# Fitting an antibody to the helix and loop of PurS

How does a binder grip a surface where charges and greasy side chains sit next to one another? Covering a leucine is usually rewarding, but stripping water from a neighbouring charge is costly unless a polar partner takes its place. That is the problem posed by a helix and adjoining loop of PurS, a subunit of phosphoribosylformylglycinamidine synthase from Synechococcales.

The target sequence: MPRYQARVLVHLRPSVLDPAGEATRSAASRLGVQGIERLRIGKAVELELEASDEADARQQVELLSDRLLANPVIENWTLELKLS

The starting antibody Fv: VH: QVQLVESGGGVVRPGRSLRLSCAASGFTFSIFYMNWVRQAPGKGLEWVAYITSDGSKKYYRDSVKGRFTISRDDSKNTLYLQMNSLRTEDTAVYYCARDPLVNPDFANSPDNQGVWGLGTTVTVSS VL: DIVMTQSPLSLSVTPGEPASISCRSSQSLRKTSIVTFLDWYLQKPGHSPQLLIYLISDRASGVPDRFSGSGSGTEYTLKISRVEAEDVGVYYCMQTTPKSVTFGQGTKLEIK

Predicted starting complex, target first:
Amino acid sequence: MPRYQARVLVHLRPSVLDPAGEATRSAASRLGVQGIERLRIGKAVELELEASDEADARQQVELLSDRLLANPVIENWTLELKLS
Amino acid sequence: QVQLVESGGGVVRPGRSLRLSCAASGFTFSIFYMNWVRQAPGKGLEWVAYITSDGSKKYYRDSVKGRFTISRDDSKNTLYLQMNSLRTEDTAVYYCARDPLVNPDFANSPDNQGVWGLGTTVTVSS
Amino acid sequence: DIVMTQSPLSLSVTPGEPASISCRSSQSLRKTSIVTFLDWYLQKPGHSPQLLIYLISDRASGVPDRFSGSGSGTEYTLKISRVEAEDVGVYYCMQTTPKSVTFGQGTKLEIK
């Protein structure tokens, strides 16, 4: 059965305050990195699964992302999927 | 308070149509997966359909595919079930149900609860 | 189609004694692994269902710690360490996949 690698990138929604992102942006400015208008920190969730095809793998990871991996009140996610 | 209220049930003849509505209140409707679940008199629970939070995907039990359509209108906080070509086997109480948020961030949250309405009765008989 | 088979279908328990309900998913003849969620619900007489256990073993908010869930693979168990009168009703296991949701037949728990 085909095996897939999935990367789910979970990000705070643009309207949600990101203190770690602001702290990181401020630190970058102190190091001389100027012109960063916005810096947002997220998480990458990497997993492997078996599925019959790419559409099946996508559906499984989407359910997992929406129900478990992301906090849907404050976060969005995107999915990158590759055949192993 | 968190509430789901179903409406639109009734008595109809086989082959006819009904549209069920479920009015949601007390929570952010747009972030939850929503379900229709039915229970025939004296029988167990039977899932009918669910719709993803953004409405992009809809899934149905095999016996209702092509006859029933689940939909949502987030601007009205309302879930719908359009039931066409009704059969006597569709006779049941129909529940609207909100999926719980199971992400660890909600371990102590009211959003970690599955929420069900009280149901609306559909009777399909000659 | 995934079939969820509960056992027993009916259970009569003396207050204070333990109870155990099992749920078995049909063995898959399919060649794919499926992301799935397993939950337990209680439907008290005259009420709509309420969530007890999600993710096999995690108690929903407000559920007493006398309820516990366990299992893996095709076999799952709900245990009540000390049955109380308020626990009467029908217990359902439920499996969610990306394409479908399936309930067990239900296990009716009564006090004897």

Every structure and binding change here is computed, not measured. Numbering is sequential along each chain. Antibody residues are marked heavy or light, and all others belong to the target. Each trial modifies the reference, meaning the best design so far.

## The flanks of the site

Heavy K57, in CDR-H2, forms a salt bridge with target E62, while light S33, in CDR-L1, grazes Q60. Do heavy K57→Y and light S33→W together favour or disfavour complex formation?

Neither; predicted binding is about the same, and the reference stands. The tyrosine packs against E62 and hydrogen-bonds to it, perhaps making up for the salt bridge. The tryptophan only brushes E50 and Q60.

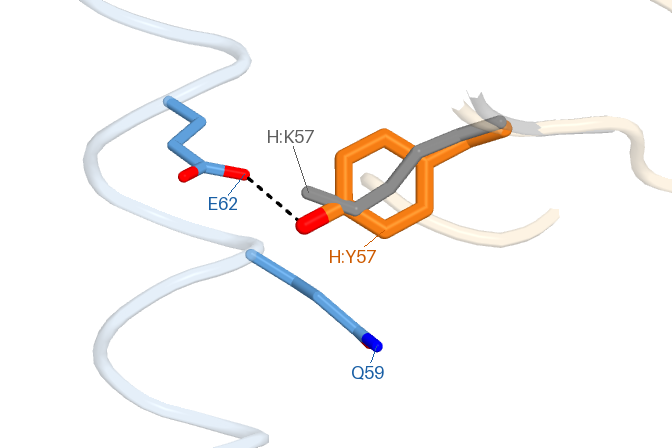
Heavy K57→Y near target Q59 and E62, with the old side chain gray, the new one orange and target residues blue. In every panel, a dashed line is a polar contact in that particular model; only those that persist from model to model count as bonds in the text.

Heavy I31, in CDR-H1, rests on P72 in the target's loop. Is the heavy I31→V variant a tighter or a looser binder?

Its modelled affinity roughly matches the reference, so isoleucine stays. Valine touches both P72 and V73, while heavy F106 loses P72, which looks like an even trade.

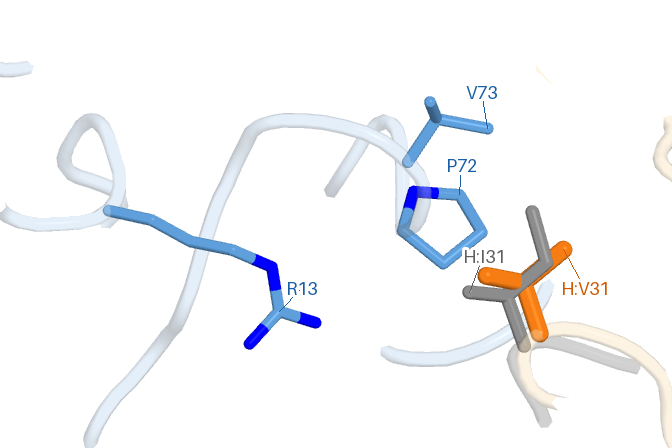
Heavy I31→V with target R13, P72 and V73.

Light K31, in CDR-L1, has no lasting contact with the target. Does light K31→S hurt binding?

No, it is predicted to be essentially neutral, and it is not kept. Serine makes no steady contact either, so there is probably little at stake.

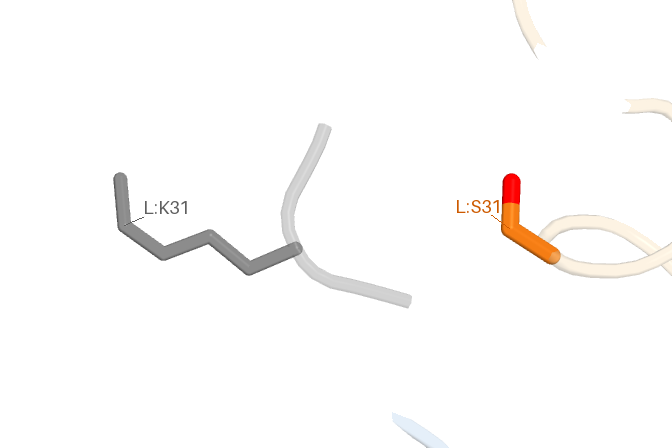
Light K31→S, with the old binder laid onto the new pose and no target residue close enough to draw.

Heavy D105, in CDR-H3, hydrogen-bonds to target N71. Is complex formation favoured or disfavoured by heavy D105→S?

Disfavoured, in the prediction, and aspartate remains. The variant cannot be placed reliably on the target, so the idea that serine is too short to reach N71 is only a conjecture.

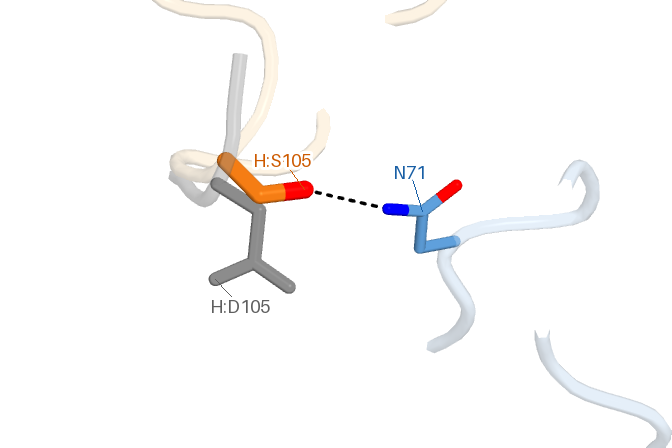
Heavy D105→S with target N71.

## The light chain along the helix

Light V35, in CDR-L1, lies against target Q60 and L64, and light T97, in CDR-L3, just reaches L63. Do light V35→D and light T97→Y make a tighter or a looser binder?

Looser, by the computation, and both are discarded. No dependable structure emerges. Burying a carboxylate beside leucine is a plausible cost, but the bulky tyrosine could also be responsible.

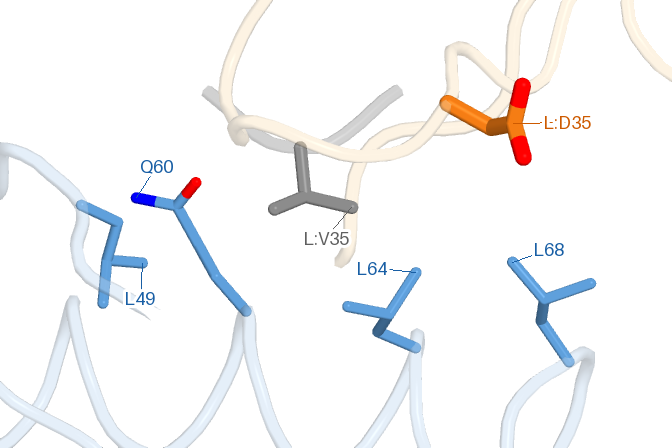
Light V35→D, laid onto the earlier design's pose, with target L49, Q60, L64 and L68.

Light T32, in CDR-L1, has no consistent partner on the target. Would binding suffer from light T32→M?

No, the expected effect is about nil, and the reference is unchanged. Methionine skims Q60, apparently too lightly to matter.

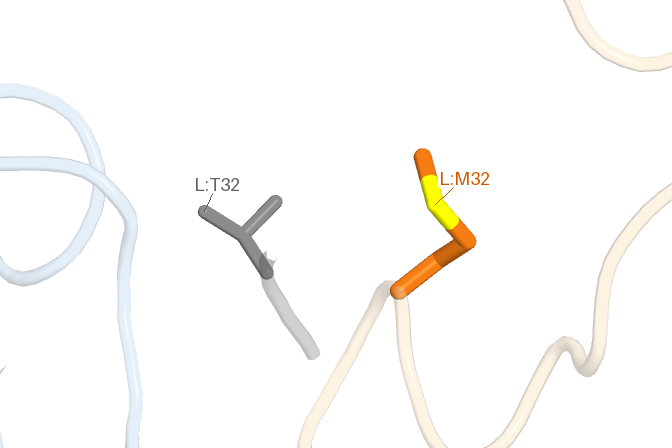
Light T32→M, with the old binder laid onto the new pose and no target residue near enough to show.

Light P98, in CDR-L3, nestles against target Q59, Q60 and L63. Does light P98→T favour or disfavour the complex?

The model disfavours it, so proline stays. The variant's binding geometry is uncertain. Proline's ring may supply both a packing surface and a backbone restraint that threonine cannot reproduce.

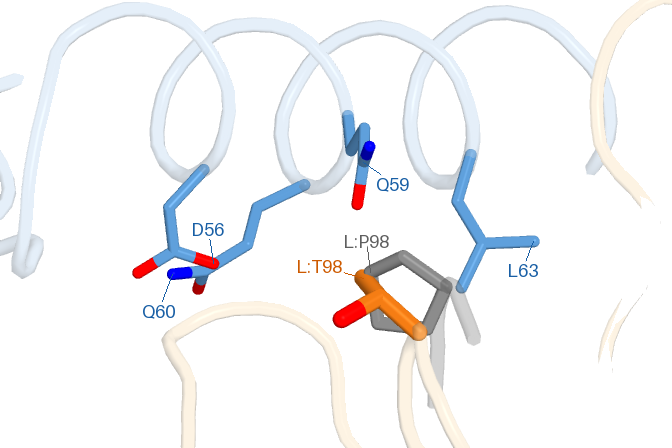
Light P98→T with target D56, Q59, Q60 and L63.

## Around the helix's polar side chains

Heavy K57 still pairs with target E62, and light T32 still lacks a steady contact. Is a variant with heavy K57→R and light T32→I tighter or looser?

It is predicted to be tighter, and both substitutions enter the reference. Arginine keeps the salt bridge and also lies against Q59, which gains a hydrogen bond from heavy Y59. The isoleucine finds no regular partner. Arginine's broad guanidinium group is thus the likelier explanation, although neither substitution is tested alone.

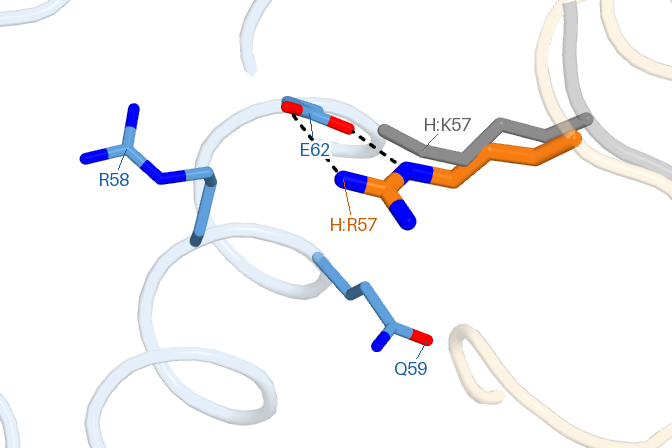
Heavy K57→R with target R58, Q59 and E62.

In this reference, heavy V102 of CDR-H3 touches target R67 and L68 and shares a backbone hydrogen bond with R67. Light S33 hydrogen-bonds to Q60. Do heavy V102→N and light S33→K hurt binding?

No, the pair computes as essentially neutral and is left behind. Asparagine adds a hydrogen bond to R67 but gives up L68, while lysine loses the bond to Q60. Gains and losses may cancel.

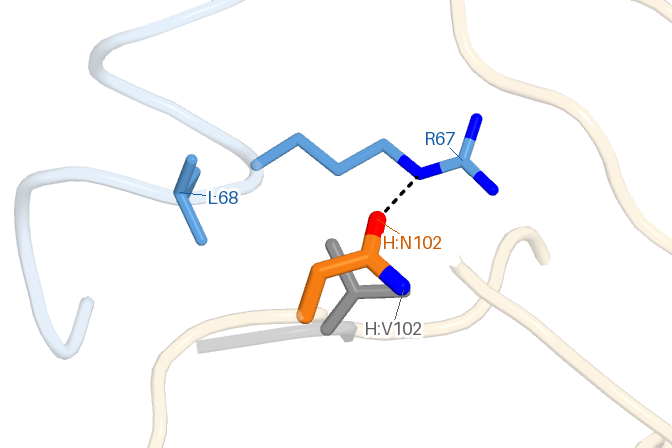
Heavy V102→N with target R67 and L68.

Light I34, in CDR-L1, leans on L49 in a target strand, and its backbone hydrogen-bonds to Q60. Is complex formation favoured or disfavoured by light I34→V?

Favoured, according to the model, and valine is carried forward. It makes the same contacts with one carbon fewer, so the contacts do not explain the gain.

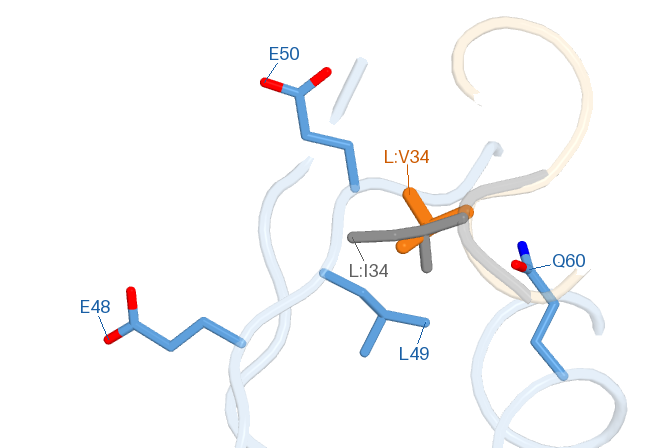
Light I34→V with target E48, L49, E50 and Q60.

Heavy V102 retains its backbone bond to target R67 and its packing against R67 and L68. Does heavy V102→Y tighten or loosen binding?

Neither; predicted affinity stays close to the reference, which keeps valine. Tyrosine preserves the R67 contacts but loses L68, so its extra bulk seems to buy little here.

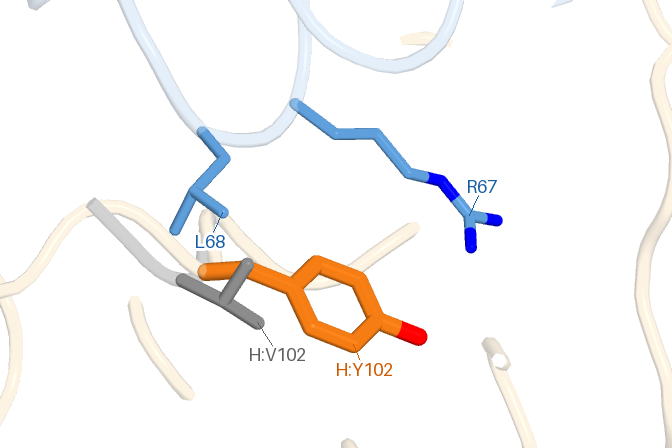
Heavy V102→Y with target R67 and L68.

Heavy D99, in CDR-H3, forms a salt bridge with target R67 in the starting design but has no stable contact in the present reference. Heavy V102 still sits against R67 and L68. Does combining heavy D99→S with heavy V102→Y hurt binding?

No, it is predicted to help, and both join the reference. Serine hardly reaches R67, but tyrosine now adds a hydrogen bond to it and keeps L68. R67 also gains a bond from the backbone of heavy P100 and packing from heavy Y33. Since tyrosine alone is neutral, serine matters in this pairing, perhaps by letting the loop settle around R67. Whether serine would help alone is untested.

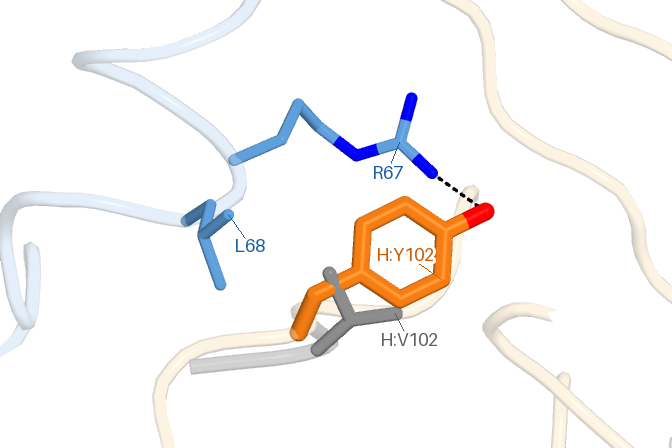
Heavy V102→Y, made alongside heavy D99→S, with target R67 and L68.

## The heavy chain at the target's loop

In CDR-H3, heavy N103 hydrogen-bonds to the target backbone at R67, L68 and A70, while heavy F106 covers N71 and V73. Do heavy N103→S and heavy F106→L favour or disfavour the complex?

Computed binding is largely unaffected, and neither is adopted. Leucine covers the same residues, but serine keeps only the backbone bond to R67. The lost bonds may be worth little more than bonds to water, or leucine may compensate.

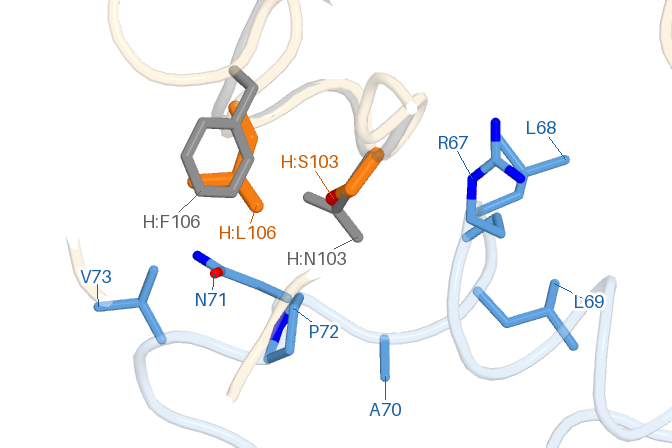
Heavy N103→S and heavy F106→L with target residues R67 through V73.

Heavy I31 now contacts both target P72 and V73. In this setting, is heavy I31→V tighter or looser?

Modelled affinity is again about level, and isoleucine stays. Heavy N103 loses its bond to A70, but valine reaches both loop residues, suggesting that either branched side chain suffices.

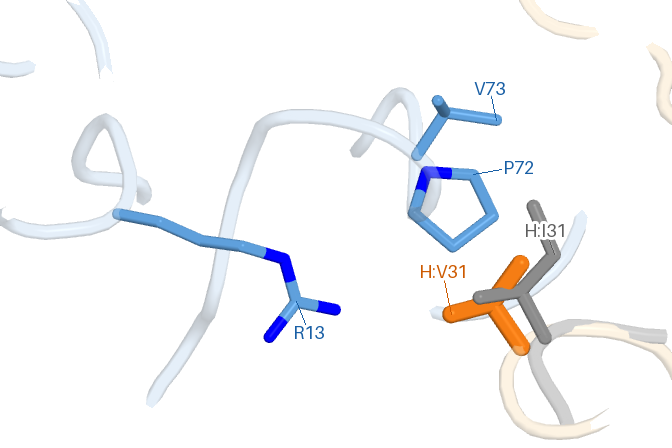
Heavy I31→V beside target R13, P72 and V73.

Heavy R57 pairs with target E62 and lies against Q59, while heavy L101, in CDR-H3, rests on P72. Do heavy R57→L and heavy L101→D hurt binding?

Yes, predicted binding suffers, and both are dropped. Leucine cannot form the salt bridge, and heavy Y59 loses its bond to Q59. Aspartate touches R67 and P72 without forming a salt bridge. Either the lost charge pair or the new charge against proline could account for the decline.

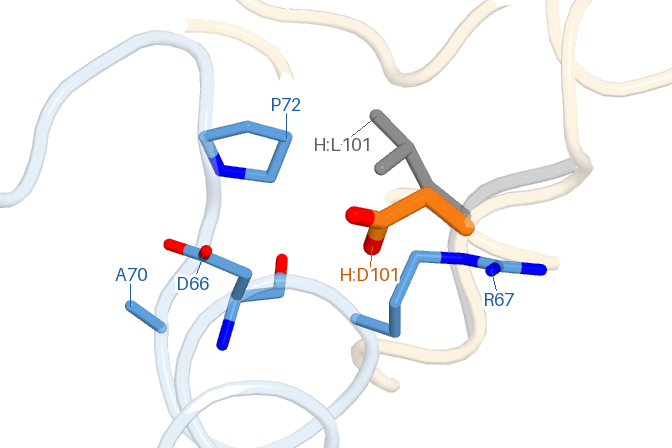
Heavy L101→D with target D66, R67, A70 and P72.

## The whole interface

The best design carries heavy K57→R, D99→S and V102→Y, with light T32→I and I34→V. It is predicted to bind far better than the start, and its interface is modelled with confidence.

Its sequence: VH: QVQLVESGGGVVRPGRSLRLSCAASGFTFSIFYMNWVRQAPGKGLEWVAYITSDGSRKYYRDSVKGRFTISRDDSKNTLYLQMNSLRTEDTAVYYCARSPLYNPDFANSPDNQGVWGLGTTVTVSS VL: DIVMTQSPLSLSVTPGEPASISCRSSQSLRKISVVTFLDWYLQKPGHSPQLLIYLISDRASGVPDRFSGSGSGTEYTLKISRVEAEDVGVYYCMQTTPKSVTFGQGTKLEIK

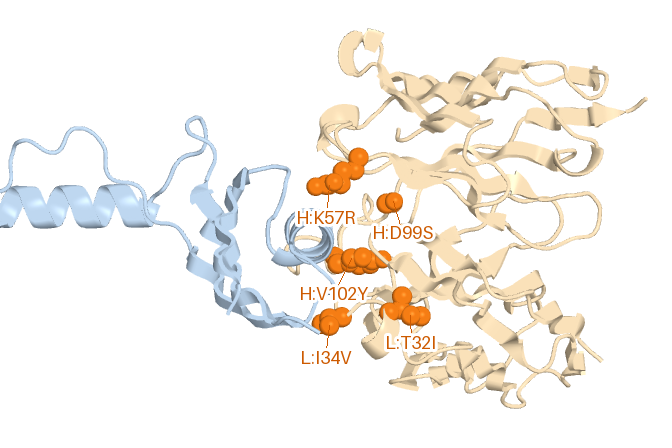
The final complex, with the target pale blue, the binder pale orange and side chains that differ from the start as orange spheres.

What, then, does this target want? Along the helix face bearing L63 and L64, the predictions favour nonpolar packing from light V35, F37 and P98, with valine at nearby light 34. They favour polar partners for the polar side chains: heavy R57 for target E62, heavy Y59 for Q59 and heavy Y33 for D66. Around target R67, they prefer heavy S99 with heavy Y102, supported by backbone hydrogen bonds. Over the target's P72 and V73, they retain hydrophobic cover from heavy I31, L101 and F106.

The predictions argue against threonine at light 98 and, at least in the starting design, serine at heavy 105. More tentatively, since these substitutions come in pairs, they discourage aspartate at the nonpolar contacts of light 35 and heavy 101, and a side chain at heavy 57 that offers target E62 no polar partner.